The target was the thiol:disulfide interchange protein DsbE from Sphaerotilaceae: MPIASVPSADGAPVPLHDGKAKVTYVDFWASWCGPCRQSFPWMNRMQAKYGAQGLRIVAVNLDASRADAQAFLKEVPASVSLGFDPKGDSARRVGVRTIPSSVLLGPDGRVLMQHSGFRAEDEADLEARIAAALKTP

The starting binder was a nanobody, numbered sequentially along its chain: QVQLQESGGGLVQAGGSLRLSCAASGTTFSIAKAGWYRQAPGKERELVAGIILRYITSYADSVKSRFTISRDNAKNTVYLQMNSLKPEDTAVYYCAAKFSREEDKLYWGQGTQVTVSS

The two are predicted to dock like this:
Amino acid sequence: MPIASVPSADGAPVPLHDGKAKVTYVDFWASWCGPCRQSFPWMNRMQAKYGAQGLRIVAVNLDASRADAQAFLKEVPASVSLGFDPKGDSARRVGVRTIPSSVLLGPDGRVLMQHSGFRAEDEADLEARIAAALKTP
Amino acid sequence: QVQLQESGGGLVQAGGSLRLSCAASGTTFSIAKAGWYRQAPGKERELVAGIILRYITSYADSVKSRFTISRDNAKNTVYLQMNSLKPEDTAVYYCAAKFSREEDKLYWGQGTQVTVSS
């Protein structure tokens, strides 16, 4: 199920075929999600580590209220790109049923991996999948 | 006036189950998002389960796989099924919700006690 675009900070979709990323990691989160806080330090590190190799990380927020999302972000610094999807269209397209959830997308929007949850124990496997995807032609 | 009423709490043996309900009244708007919080004596209130966009769920690590949040749109009611209960789950459980077309207003129930004996 190819994904054509991801939400952006101003709500406008960002096309995956824009030539700016080889691999896109999309994290779905909301302010009413305690474990969602766990992924942000790791995502910030992954964006810094693999950005030059073609990784784009987008943290897609599902709150109806932008204020709720912004309050969360004051406590949980994000240095990755943000997307706002208050109606949940991108989550529905991906088939997200629990959060946090993430998908790894190729340059054509094909889903390379879908992962539910985020725990410290997941970090090594998720990074290995990102690294492998960045090496695939 | 909008009210959230919890029910289903009580005393249960470790390993047992309880089902909490949170019924909304006093509004024609549906629940847009809801959560169950708990607070044990001397501890901060914590969110244990949430449901947003009517179907997307989130769980605290301490209750994942044991607790299930769900909703019934027709009854404007949110449920928390609690299985494999542990003494550590003992707390007052609170329902919180936001309604469609009132997303900047958070409503709370008065709480229901859950006590898990060893």

The target's site centred on loops carrying Trp32, Leu62 to Ser65, Pro86 to Gly88 and Val96 to Ile99, with nearby helices supplying Asp68, Ala91 and Arg92. All structures and binding outcomes here were computed, not measured in a laboratory.

Each round made swaps in the template, the best binder up to that point. Throughout, the residues being swapped are the binder's and their contact partners are the target's.

## Round 1

K33R replaced a CDR1 lysine that rested on Trp32 and formed salt bridges with Asp63 and Asp68. In CDR2, I52N, S58R and Y59E changed residues touching, respectively, Leu62, Cys33 and Ile99, and (faintly) Pro35. Together they brought a steep decline in predicted binding. No reliable pose emerged, leaving the cause open.

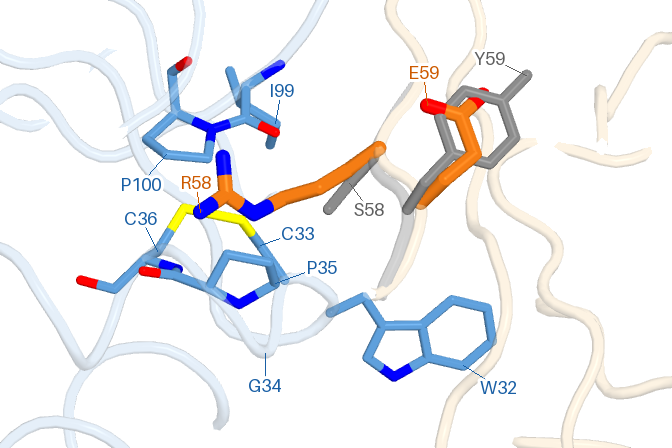
S58R and Y59E overlaid on the earlier pose near the target's Cys33, Pro35 and Ile99, with old side chains gray, new ones orange and target residues blue. In every panel, a dashed line is a polar contact in that particular model; the text follows the consensus of the predictions, so the two can differ.

## Round 2

L53R and R54A changed a CDR2 leucine lying against Leu62, Lys87 and Gly88, and an arginine with no lasting partner. This variant was predicted to engage the target less strongly than the template did. Arg53 hydrogen-bonded to Pro86's backbone and touched Lys87, but the binder's Ile52 lost Leu62 and its Ile56 lost Thr98. In this template, the lost packing may have outweighed the polar gains.

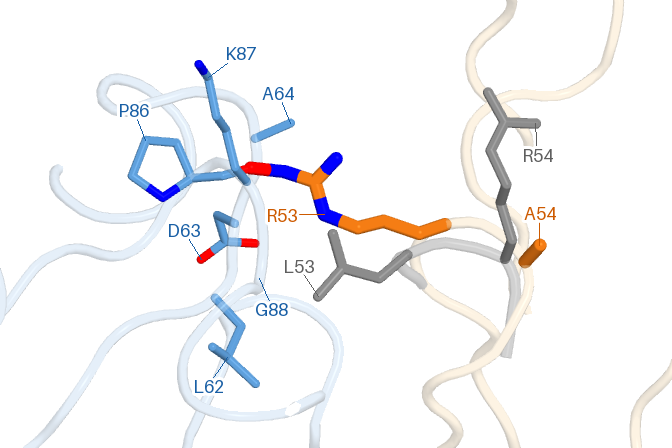
L53R and R54A beside the target's Leu62, Pro86, Lys87 and Gly88.

## Round 3

L53F altered the same leucine, while I56P replaced a CDR2 isoleucine nestled against Val96, Thr98 and Ile99. The modelled complex appeared far less stable and had no trustworthy pose. Proline restricts the backbone and may have disturbed the neighbouring hydrogen bonds from the binder's Thr57.

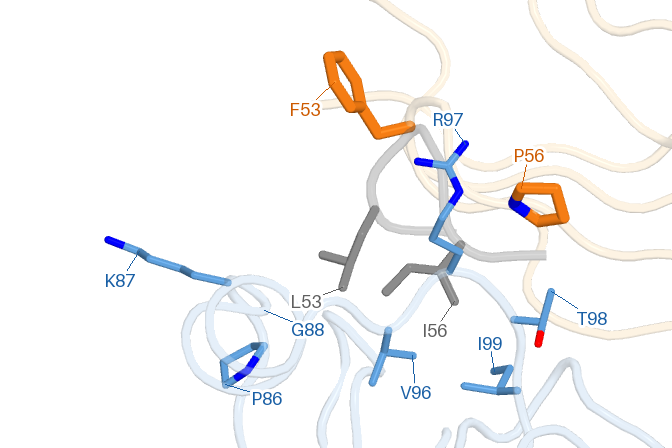
I56P and L53F overlaid on the earlier pose near the target's Lys87 and Val96 to Ile99.

## Round 4

I56F enlarged that isoleucine, and L106Y replaced a CDR3 leucine touching Trp32. Predicted binding fell sharply. Yet Tyr106 kept Trp32, and Phe56 reached Leu62, Gly88, Ala91, Arg92, Val96 and Arg97 while leaving Thr98 and Ile99. The contacts offered no clear explanation: touching more of the target need not mean fitting it better.

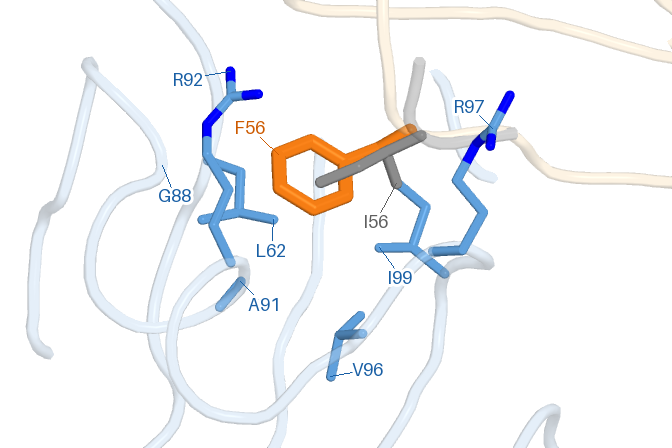
I56F among the target's Leu62, Ala91, Arg92, Val96 and Arg97.

## Round 5

A34L and Y55H changed residues that only grazed the target, at Trp32 and around Arg92 and Arg97 respectively. S58G removed the side chain touching Cys33 and Ile99. The variant was expected to bind much more weakly than the template. Without a dependable pose, no single swap could be blamed.

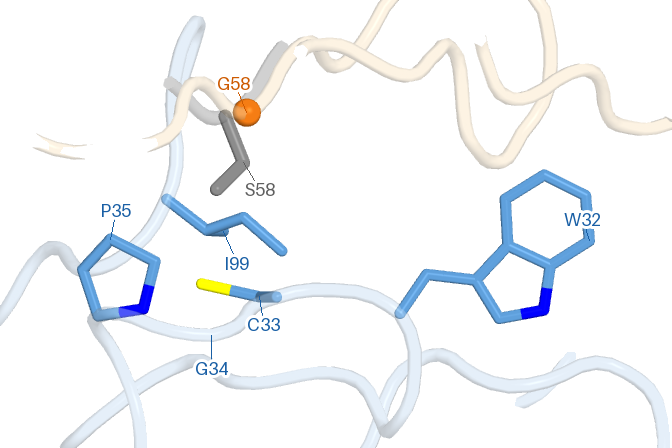
S58G beside the target's Trp32, Cys33 and Ile99.

## Round 6

G35M and A97V enlarged two residues that brushed Trp32, and S58W enlarged the serine by Cys33. T57I changed a threonine whose backbone hydrogen-bonded to those of Arg97 and Ile99. The predicted complex looked much less stable and found no convincing arrangement. The combined bulk may have crowded the target's Trp32.

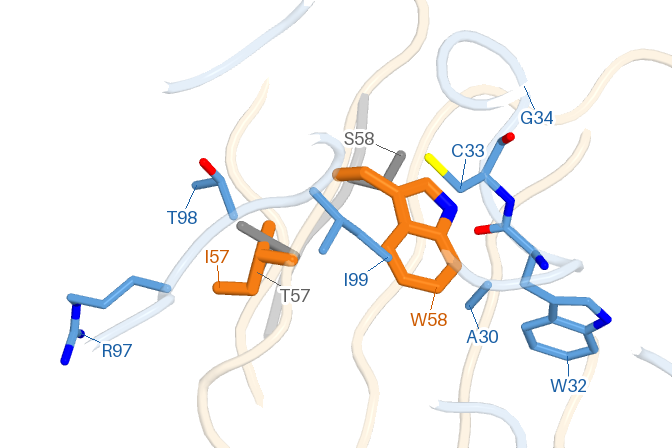
S58W and T57I overlaid on the earlier pose by the target's Trp32, Arg97 and Ile99.

## Round 7

Y55K and I56K put lysines in place of the lightly engaged tyrosine and the isoleucine against Val96, Thr98 and Ile99. The result was a large drop in computed binding, with an uncertain pose. Positive charges plausibly suited this greasy patch poorly, especially with the target's Arg92 and Arg97 nearby.

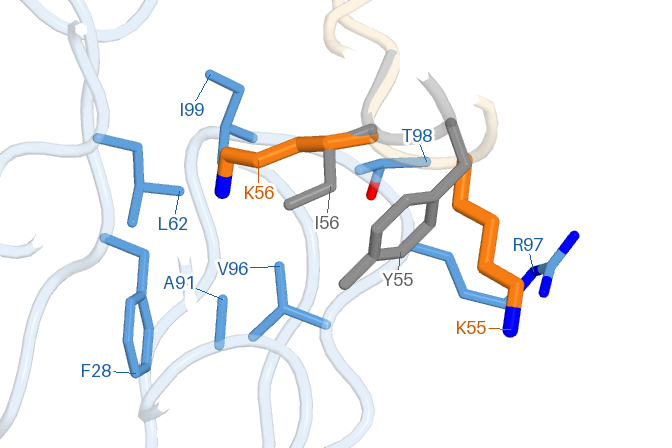
I56K and Y55K overlaid on the earlier pose near the target's Val96 to Ile99.

## Round 8

K33E reversed the charge of the lysine paired with Asp63 and Asp68, and I52T shrank the isoleucine on Leu62. This variant engaged the target more strongly in the prediction and became the template.

Glu33 hydrogen-bonded to Trp32 and Ala64's backbone, and Thr52 settled against Trp32. The binder's Arg54 gained a salt bridge with Asp89, while its Leu53 and Leu106 lost packing. The new bonds may have outweighed the repulsion between Glu33 and the two aspartates, though neither swap was tested alone.

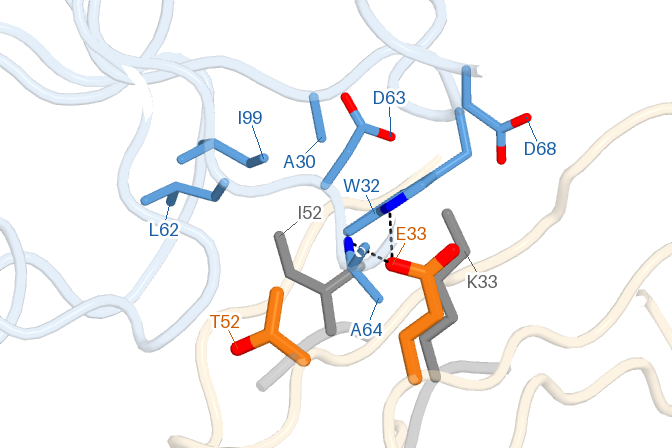
K33E and I52T around the target's Trp32, Asp63, Ala64 and Asp68.

## Round 9

R54K replaced the arginine now bonded to Asp89 and Lys87's backbone, and Y55D replaced the tyrosine skimming Arg97. Predicted stability stayed about level, so the template was kept. Lys54 lost the backbone bond but retained the salt bridge, and Asp55 still only skimmed Arg97, which probably explains why little changed.

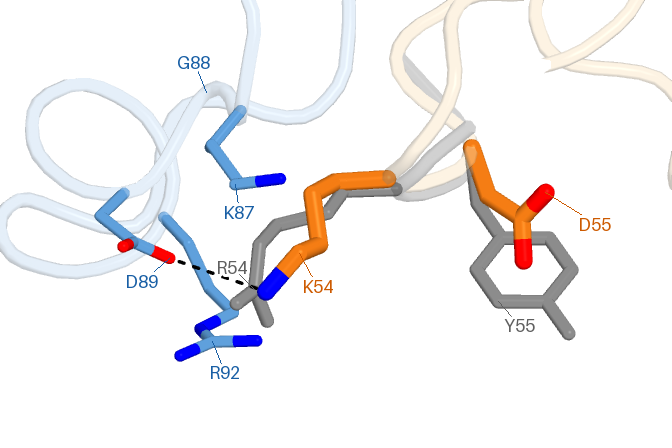
R54K and Y55D near the target's Lys87, Asp89 and Arg92.

## Round 10

Y55S trimmed the same tyrosine. In CDR3, E103V replaced a glutamate touching Ala64, and L106K replaced a leucine now without a steady partner. Predicted binding improved, and all three were carried forward. Val103 covered both Ala64 and Ser65, whereas Ser55 and Lys106 made no substantial contact. Better packing and less negative charge near the target's Asp63 and Asp68 may have helped, but valine's share was not isolated.

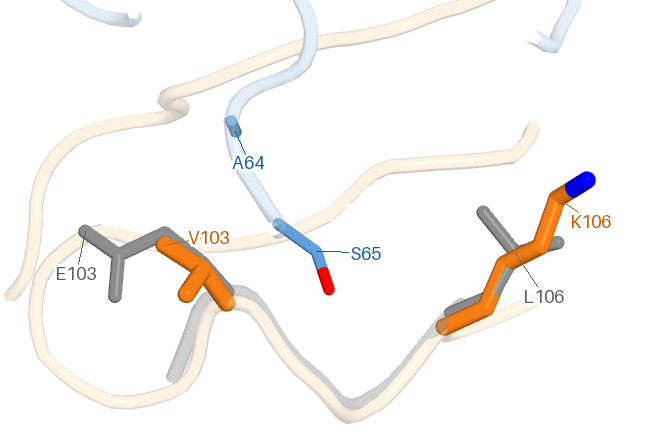
E103V and L106K with the target's Ala64 and Ser65.

## Round 11

G50P and T52P changed CDR2 residues that brushed and pressed on Trp32, respectively. T57S altered the backbone-pairing threonine, and Y59L the tyrosine grazing Pro35. The variant was modelled as binding far less strongly than the template, with no credible pose. Two prolines so close together may have distorted CDR2.

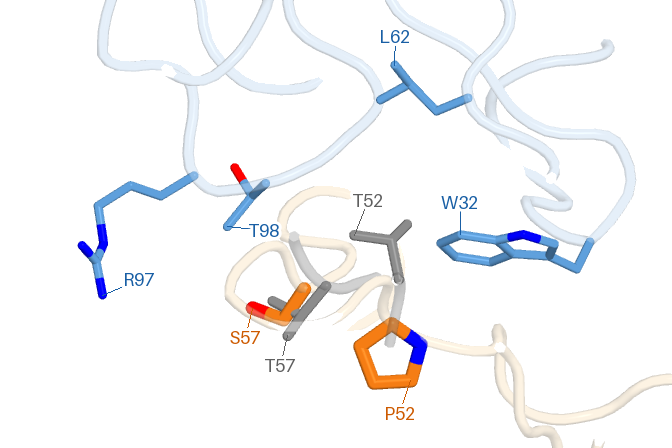
T57S and T52P near the target's Trp32, Leu62 and Arg97.

## Round 12

A32L enlarged an alanine just reaching Ala64, while R54I and K98S removed salt bridges to Asp89 and Asp68. S58L replaced a serine that now touched Trp32 and Cys33 and bonded to Ile99's backbone. The computed complex appeared far less stable, and its pose was unresolved. Losing several polar links at once may have been too costly.

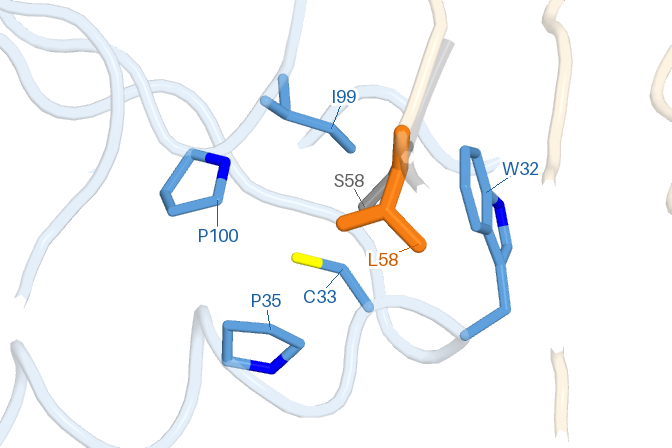
S58L beside the target's Trp32, Cys33 and Ile99.

## Round 13

T57S and S58F changed the threonine paired with Arg97 and Ile99 and that same serine. Predicted binding showed no real shift, and the template stayed. Ser57 preserved the backbone pairing and added a bond to Arg97's backbone. Phe58 gave up the serine's hydrogen bond but reached Pro35. Gains and losses apparently balanced, and position 58 evidently had room for a ring.

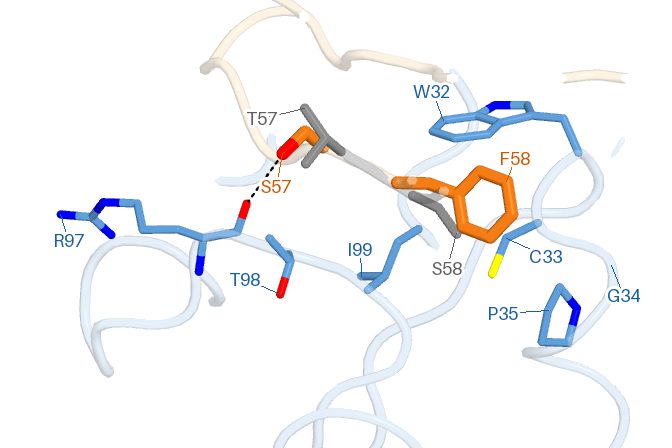
S58F and T57S along the target's Trp32 to Pro35 and Arg97 to Ile99.

## Round 14

L53R replaced the now disengaged leucine, R54A removed the arginine bonded to Lys87 and Asp89, and S58G removed the serine side chain by Trp32 and Ile99. D104E lengthened a CDR3 aspartate hydrogen-bonded to Ser65. This variant was predicted to bind more strongly and became the template.

Ala54 sat against Gly88 and Arg92, Glu104 kept Ser65, and Arg53 and Gly58 made only glancing contact. Removing a positive charge beside the target's Arg92 may have helped. L53R and R54A had fared worse in round 2, when Leu53 still had packing to lose, so their value probably depended on context.

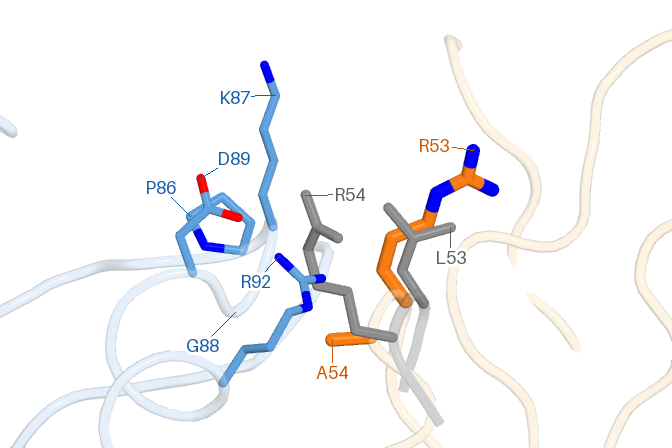
R54A and L53R near the target's Pro86, Gly88, Asp89 and Arg92.

## Round 15

G50A added a methyl group beside Trp32, K98G removed the lysine paired with Asp68, and E104D shortened the glutamate bonded to Ser65. The modelled complex looked much less stable than the template's. Asp104 kept its bond, but the salt bridge vanished. Ala50 met Trp32 while the binder's Glu33 and Thr52 lost their packing there, suggesting that even a methyl could disturb the fit.

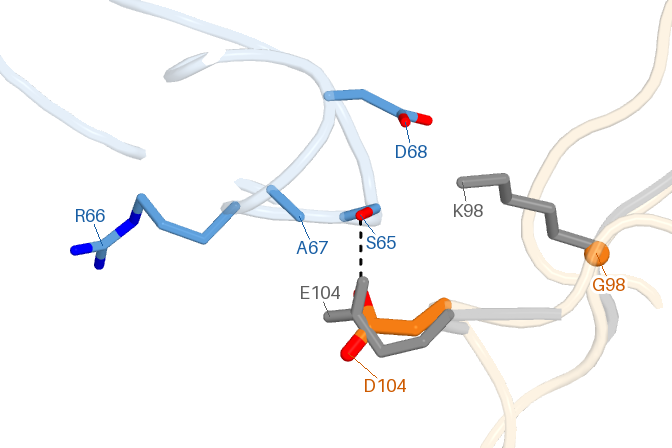
E104D and K98G by the target's Ser65 and Asp68.

## Round 16

G50I enlarged the glycine by Trp32, and A54D charged the alanine against Gly88 and Arg92. I56S replaced the isoleucine now touching Leu62, Ala91, Arg97 and Thr98, and T57H changed the backbone-pairing threonine. Predicted binding declined steeply, leaving no reliable pose. Crowding at position 50 and lost hydrophobic contact at 56 were both plausible causes.

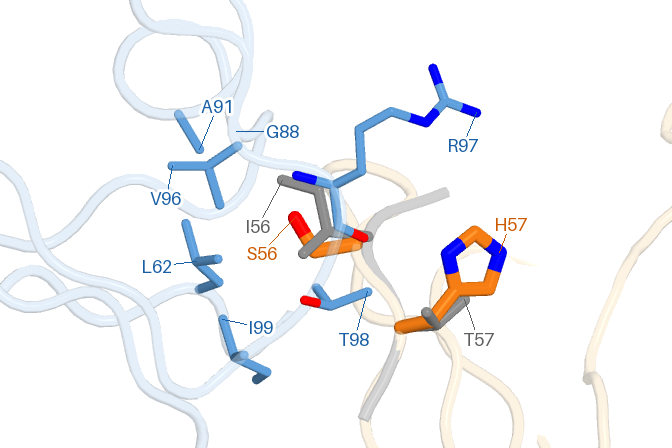
I56S and T57H overlaid on the earlier pose near the target's Leu62, Ala91 and Arg97 to Ile99.

## Round 17

E33N replaced the glutamate bonded to Trp32 and Ala64, A54S the alanine on Gly88 and Arg92, and K98N the lysine paired with Asp68. The variant was expected to bind less strongly than the template. Asn33 merely rested on Ala64, Ser54 kept only Arg92, and Asn98 had no steady partner. New bonds from the binder's Glu104 to the backbones of Arg66 and Ala67 apparently could not compensate.

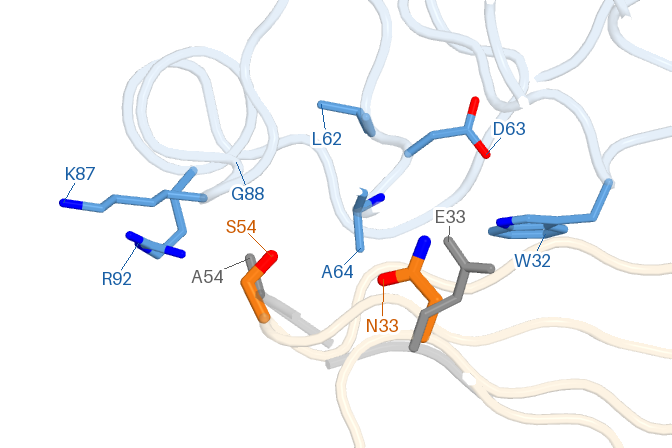
E33N and A54S near the target's Trp32, Ala64 and Arg92.

## What this target wants

The best design came from round 14, with a confidently modelled interface and predicted binding far better than at the start: QVQLQESGGGLVQAGGSLRLSCAASGTTFSIAEAGWYRQAPGKERELVAGITRASITGYADSVKSRFTISRDNAKNTVYLQMNSLKPEDTAVYYCAAKFSREVEKKYWGQGTQVTVSS

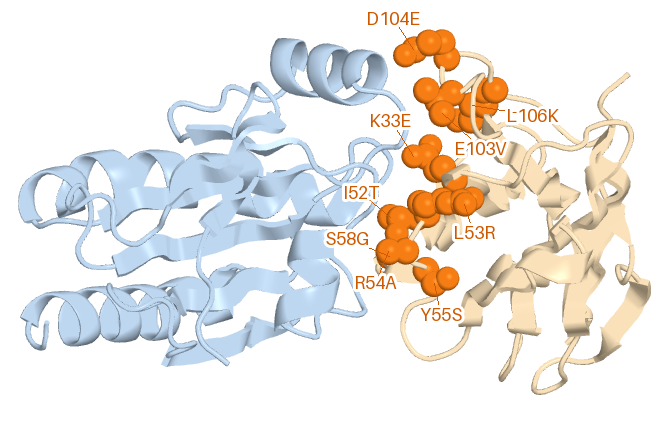
The final complex, with the target pale blue, the binder pale orange and side chains that differ from the start as orange spheres.

Because swaps came in groups, the lessons are inferences. Around the target's Trp32, the predictions favor a hydrogen-bonding glutamate at binder position 33, packing from Leu47 and Thr52, and glycine at 50. Along the target's Arg97 to Ile99, they favor backbone pairing from a threonine or serine at 57, with Ile56 filling the adjacent patch at Leu62 and Ala91. A small, neutral Ala54 suited the target's Gly88 and Arg92, while binder positions 55 and 58 tolerated varied side chains.

In CDR3, the predictions favor Lys98 opposite the target's Asp68, Val103 against Ala64 and Ser65, and an acidic residue at 104 bonding to Ser65. They argue against prolines in CDR2, any side chain at 50, and replacing the binder's Ile56 or Lys98, since every variant that made one of those changes was predicted to bind less well.